Mutating a minibinder against a bacterial Sel1 repeat protein

The binder covered a mostly helical surface of its target, a bacterial Sel1 repeat family protein, where aromatic side chains lie among acidic and other polar ones. A 66-residue minibinder with three helices, it met this surface mainly through the second and third.

Target sequence: MTEDDFLKTMDGDAPPSEWSLPLQALWWDGKGDWEKAHSCAQDASDSDGSWVHAYLHRVEGDLGNAGYWYRRAGKPAHSGALQQEWREIVGHLLAQS

Starting binder: SEAAEEAADLVPSPASDELMARLNAELSRELKRIRARQGKVSREEYRRVYRRIKRRLRREMRAAAQ

Computed backbone of the complex, before any changes:
């Protein structure tokens, strides 16, 4: 699936339930629903879920908890624009499919 | 200062990591209960629950360290 295909799904009301939880979380964040995005990330148990979780705490402004999740993801803390990191994570997750 | 506190939150430590692990576990359970009751959690309600759990856990961990 391309990034354009991913973006087209956002005309709908919910992400496909067969998608990985990290990808569903970024879908909800892209729709502006931080709470559902965070819920999906909390249910993910892999390093991709940890990266999304870290990003979502940056969105909320909780850099201490974000740092915890970056360490669990095995990544340095991101300090760039939030939308830039969102695109990086989406691109990473789509490349794995 | 607020800036100093934010900078301290960025410094990893075993105590900080333990606090965050416990906080995130309790937060997940509490947010699920709230969402089951009312469908969604407002940003203000999220912050209130987060602060309450974090303060309590800090007290418990300090008491257990004595």
């Amino acid at each position: 699936m391309t990034e354009d295909d991913f973006l087209k799904t956002m005309d709908g009301d919910a992400p496909p339930s067969e998608w990985s939880l990290p990808l569903q979380a970024l879908w909800w964040d892209g729709k502006g629903d931080w709470e559902k995005a965070h819920s999906c990330a909390q249910d993910a148990s892999d390093s991709d879920g940890s990266w999304v979780h870290a990003y979502l705490h940056r969105v909320e402004g909780d850099l201490g908890n974000a740092g915890y999740w970056y360490r669990r993801a095995g990544k340095p803390a991101h300090s760039g624009a939030l939308q830039q990191e969102w695109r990086e994570i989406v691109g990473h997750l789509l490349a794995q499919s | 200062s607020e800036a100093a506190e934010e900078a301290a939150d960025l410094v990893p430590s075993p105590a900080s990591d333990e606090l965050m692990a416990r906080l995130n576990a309790e937060l997940s359970r509490e947010l699920k209960r709230i969402r089951a009751r009312q469908g969604k959690v407002s940003r203000e309600e999220y912050r209130r629950v987060y602060r309450r759990i974090k303060r309590r856990l800090r007290r418990e961990m300090r008491a257990a360290a004595q």

All structures and effects on binding here were computed by a prediction model, not measured. Each round mutated the best binder so far, called the template, and was compared with it.

The first round, Leu31Glu in helix 2, brought a large predicted gain. Leucine had only grazed the target's His38 and Gln42, whereas glutamate lay against His38 and hydrogen-bonded to it, probably a better match for this polar patch. The binder's Tyr50 also gained a hydrogen bond to target Asn65. Glu31 entered the template.

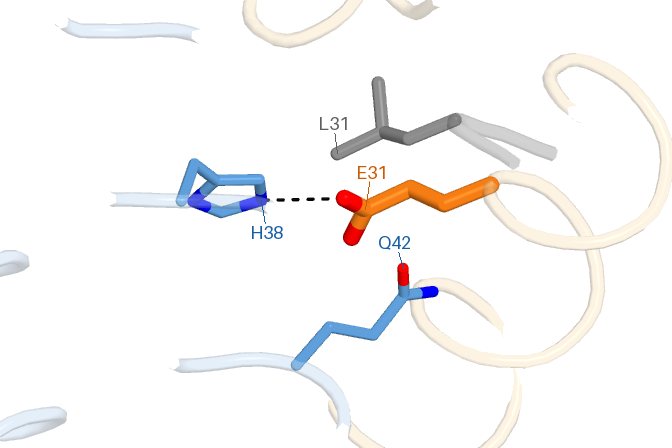
Leu31Glu beside target His38 and Gln42, with the old side chain gray, the new one orange and target residues blue. Only one of the repeated predictions is pictured each time, with dashes for its possible hydrogen bonds; the discussion ignores those that don't recur across predictions.

With Tyr46His, in helix 3, predicted affinity fell sharply. Tyrosine had rested against the target's Trp34 and His38, but histidine kept only Trp34. The smaller ring may be unable to span both.

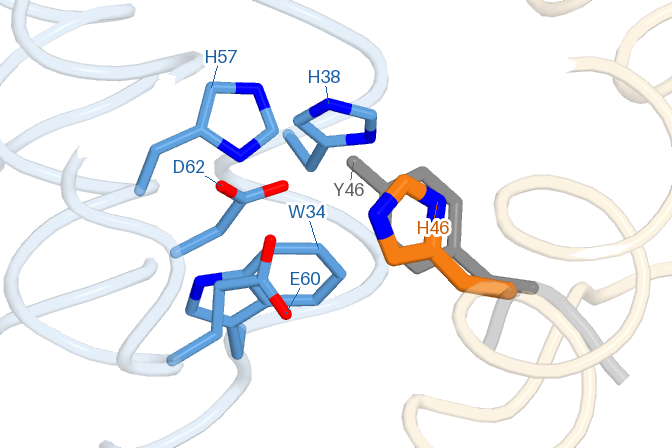
Tyr46His with target Trp34, His38 and nearby residues.

Arg47Asp, next along the helix, was predicted to impair binding severely. Arginine had formed a salt bridge with target Glu60, and the variant could not be placed reliably. Aspartate presumably turned an attraction into a repulsion.

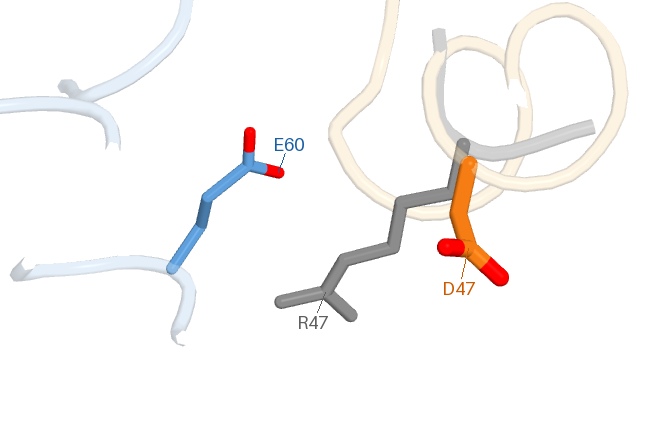
Arg47Asp and target Glu60.

Tyr50Trp, also in helix 3, gave a large predicted loss. Tryptophan kept contact with the target's Asp62 and hydrogen-bonded to it, but gave up tyrosine's hydrogen bond to Asn65. The binder's Arg35 also lost target Ser39 and Gln42, suggesting that the bulkier ring shifted the fit.

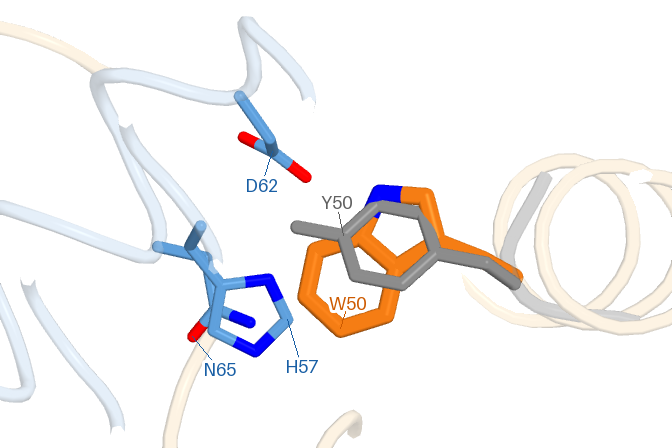
Tyr50Trp with target His57, Asp62 and Asn65.

Back in helix 2, Asn24Leu was predicted to bind far more weakly. Asparagine had hydrogen-bonded to target Asn65 while touching Trp69. Leucine is similar in size but cannot make that bond, which may be why no dependable complex emerged.

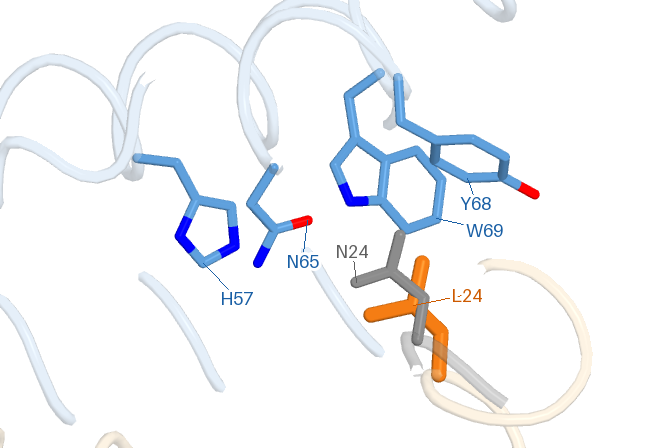
Asn24Leu among target His57, Asn65, Tyr68 and Trp69.

Predicted affinity dropped steeply with Arg35Met in helix 2. Arginine had made a salt bridge to the target's Glu35, touched Ser39 and hydrogen-bonded to Gln42. Methionine offers length without the charge or hydrogen-bond donors, a likely reason that the binder's position became uncertain.

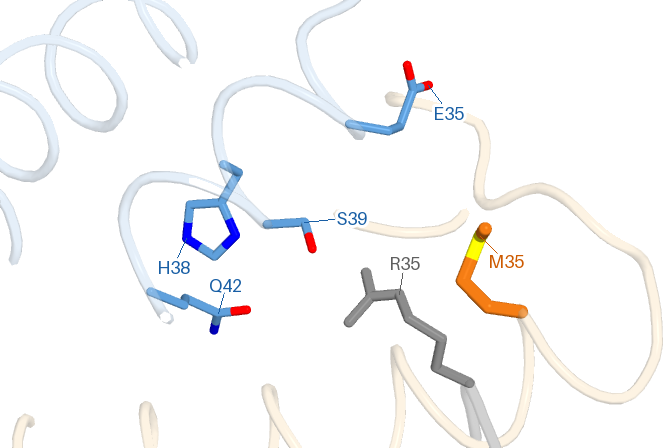
Arg35Met facing target Glu35, His38, Ser39 and Gln42.

Arg43Pro, early in helix 3, was predicted to weaken binding greatly. Arginine had lain against target Trp34 and paired with Glu60, while proline made no lasting contact. A new salt bridge from the binder's Lys54 to target Asp62 apparently could not compensate.

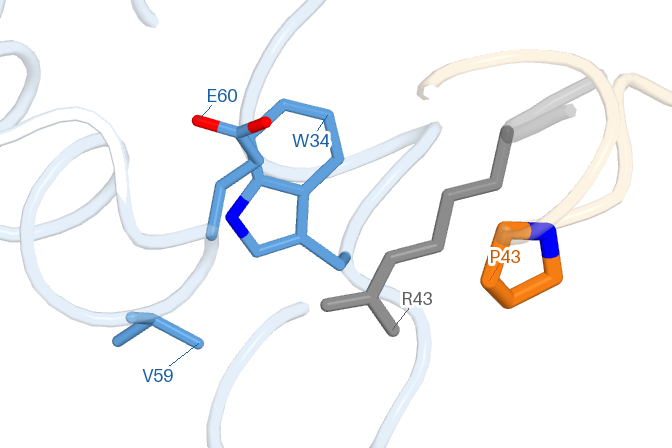
Arg43Pro near target Trp34, Val59 and Glu60.

The next round combined Leu10Tyr in helix 1 with two helix 2 mutations, as Leu10Tyr/Asp17Glu/Met20Leu, and the predicted loss was large. Leu10 had touched target Leu63, Asp17 had formed a salt bridge with Arg71, and Met20 had covered Gly64, Asn65 and Tyr68. The variant had no trustworthy placement, and the blame cannot be assigned to any one mutation.

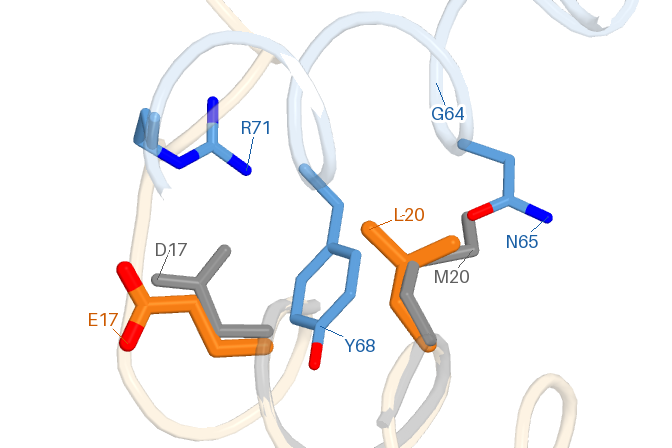
Met20Leu and Asp17Glu laid onto the template's pose, with target Gly64, Asn65, Tyr68 and Arg71.

Lys40Arg, in the loop between helices 2 and 3, lowered predicted affinity a great deal. A simple contact with target Glu35 became a salt bridge, ordinarily a welcome change. However, the binder's Arg35 lost its hold on target Ser39 and Gln42, which may have outweighed it.

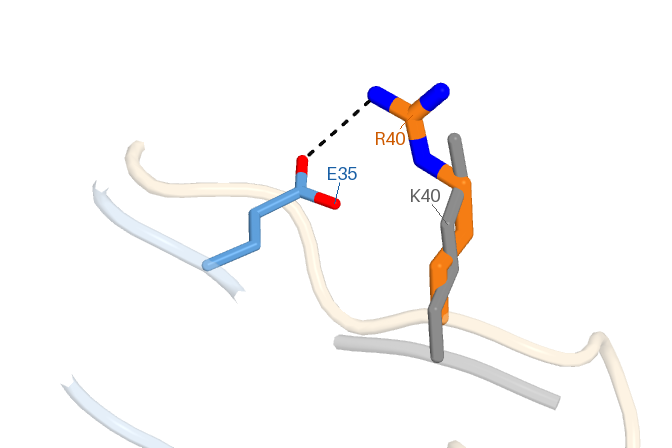
Lys40Arg beside target Glu35.

Asn24Tyr was predicted to impair binding heavily. Tyrosine hydrogen-bonded to the target's His57 and Trp69 and touched Tyr68, but the bond to Asn65 disappeared, and the binder's Met20 pulled away from target Gly64 and Asn65. Together with the leucine result, this suggests that position 24 needs a compact partner for Asn65.

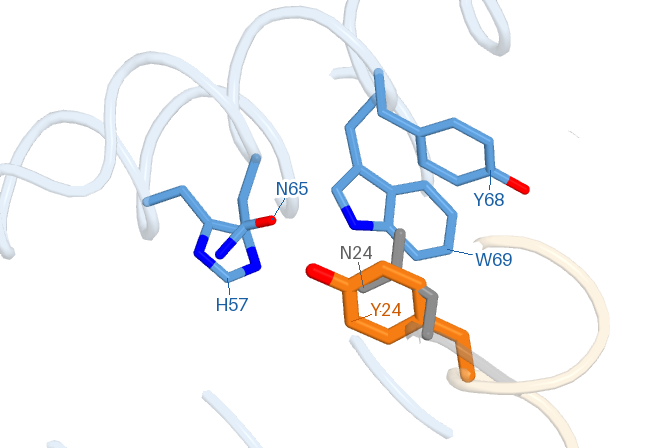
Asn24Tyr among target His57, Asn65, Tyr68 and Trp69.

The loop mutation Val41Arg produced a large predicted loss. Valine had only brushed target Trp34 and Glu35, and with arginine the model could not settle on a complex. Such faint contacts do not explain the result.

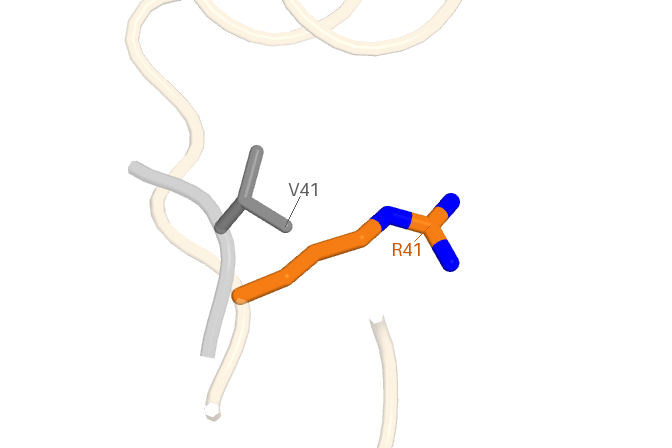
Val41Arg laid onto the template's pose, with no target residue close enough to draw.

With Met20Phe, in helix 2, predicted affinity rose. Phenylalanine touched the same target residues as methionine: Gly64, Asn65 and Tyr68. A flat, rigid ring plausibly fits better over a glycine and beside a tyrosine than a flexible chain does. Phe20 joined Glu31 in the template.

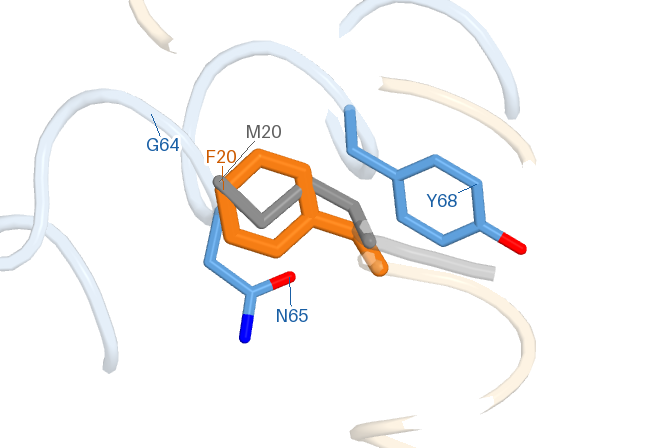
Met20Phe against target Gly64, Asn65 and Tyr68.

Ser28Asp/Glu31Leu/Tyr46His was predicted to bind more weakly. In helix 2, Asp28 hydrogen-bonded to target Gln42, which serine had hardly reached, while position 31 only skimmed His38 and Gln42 before and after. His46 kept target Trp34 and His38 and added a hydrogen bond to Glu35, although the binder's Lys32, Arg35 and Lys40 lost contacts. This round alone could not separate the three effects.

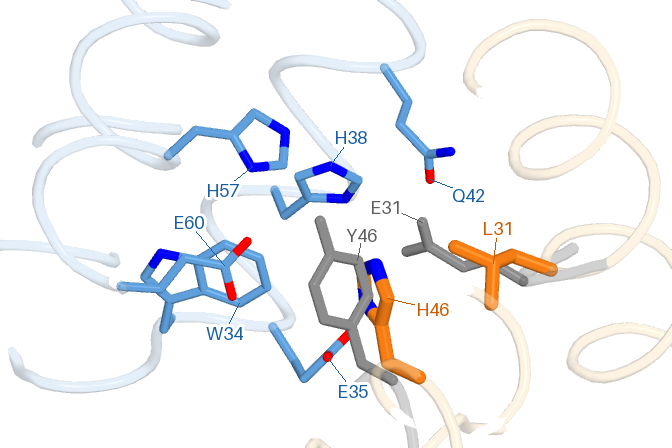
Tyr46His and Glu31Leu with target Trp34, Glu35, His38 and Gln42.

Tyr46His by itself, now on the Phe20 template, was predicted to weaken binding. Histidine again held target Trp34 and lost His38, supporting the idea that tyrosine's reach matters.

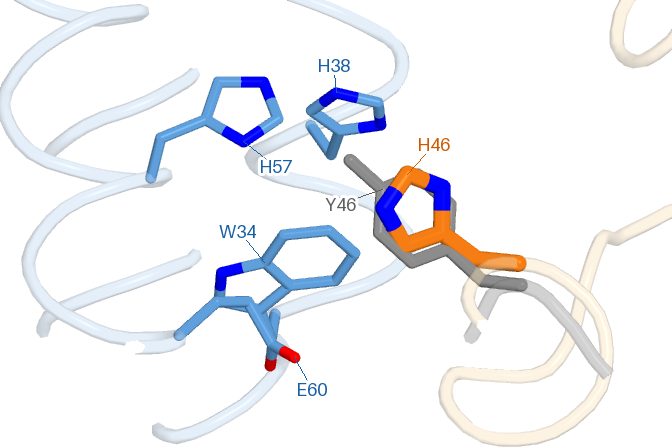
Tyr46His near target Trp34, His38, His57 and Glu60.

Lys40Arg was also retried alone, and predicted affinity fell. The salt bridge to target Glu35 formed again, while the binder's Lys32 lost target Gln42 and its Arg35 lost Ser39. The local gain again seemed to carry a cost nearby.

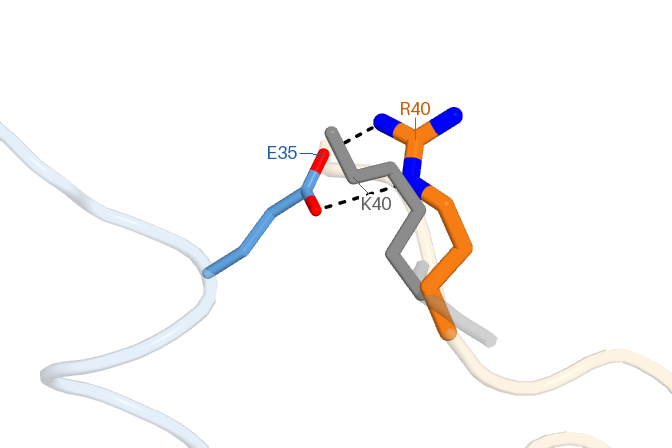
Lys40Arg and target Glu35.

Ser28Asp alone left predicted affinity about the same. Aspartate replaced serine's marginal contact with hydrogen bonding to target Gln42, including a backbone bond. Such bonds may do little more than repay the cost of displacing water. The template kept serine.

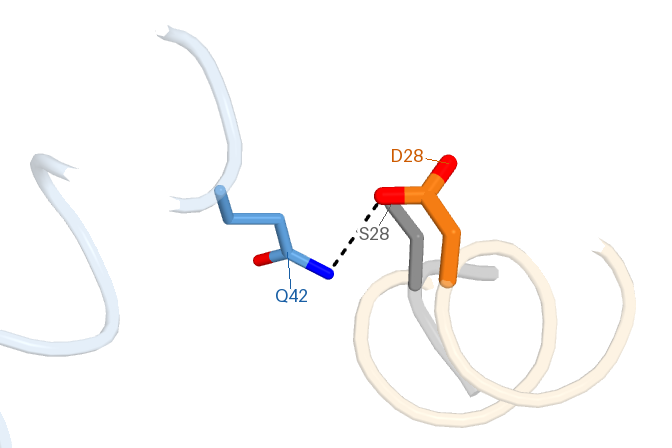
Ser28Asp beside target Gln42.

Ser16Thr/Ser28Asp/Lys40Arg was predicted to bind more tightly. Thr16 in helix 2, like serine, scarcely reached target Arg71. Asp28 lay against target Gln42 and hydrogen-bonded to it, Arg40 paired with Glu35, and the binder's Glu31 settled against target His38. Neither Asp28 nor Arg40 had helped alone, and Thr16 was never tested singly, so the credit belongs to the combination. All three entered the template.

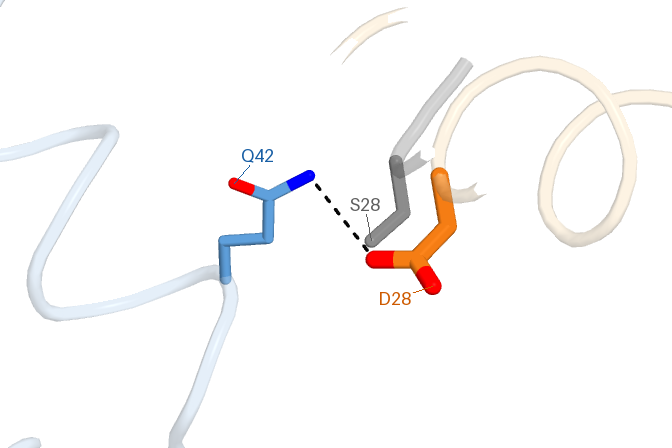
Ser28Asp with target Gln42.

Phe20Arg led to a large predicted loss. Arginine kept the contacts with target Gly64, Asn65 and Tyr68 and added a salt bridge to Asp62. Yet the binder's Asp28 and Tyr50 lost their hydrogen bonds to target Gln42 and Asn65. A charged, flexible chain probably suits this spot less well than a nonpolar ring.

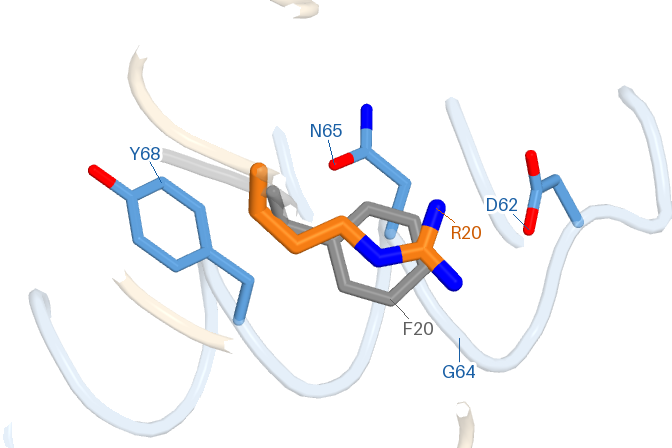
Phe20Arg with target Asp62, Gly64, Asn65 and Tyr68.

The best design overall carried Ser16Thr/Met20Phe/Ser28Asp/Leu31Glu/Lys40Arg. It was predicted to bind far more tightly than the starting binder, with a confidently modelled interface.

Final binder: SEAAEEAADLVPSPATDELFARLNAELDREEKRIRARQGRVSREEYRRVYRRIKRRLRREMRAAAQ

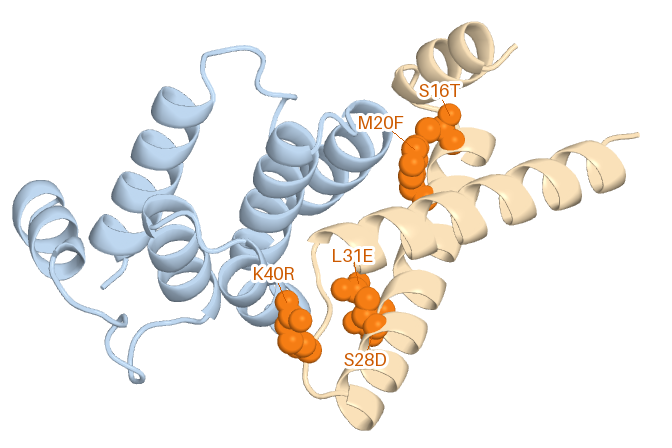
The whole final complex, with the target pale blue, the binder pale orange and side chains that differ from the start as orange spheres.

Against this target, the predictions favor a binder whose helix 2 presents phenylalanine at 20 to target Gly64, Asn65 and Tyr68, a compact asparagine at 24 to Asn65, glutamate at 31 to His38, and arginine at 35 to the region around Gln42. In helix 3, they favor arginines at 43 and 47 for target Glu60, tyrosine at 46 across Trp34 and His38, and tyrosine at 50 beside Asp62 and Asn65. The binder's Leu10 and Asp17 met target Leu63 and Arg71 but were never varied singly, and Thr16, Asp28 and Arg40 are supported only as a set.

The predictions argue against replacing the arginines at 35, 43 and 47 with neutral or acidic residues, putting arginine at 20 or 41, using leucine or tyrosine at 24, shrinking the ring at 46 or enlarging it at 50. They also caution against adding a hydrogen bond or salt bridge at the expense of contacts the binder already makes.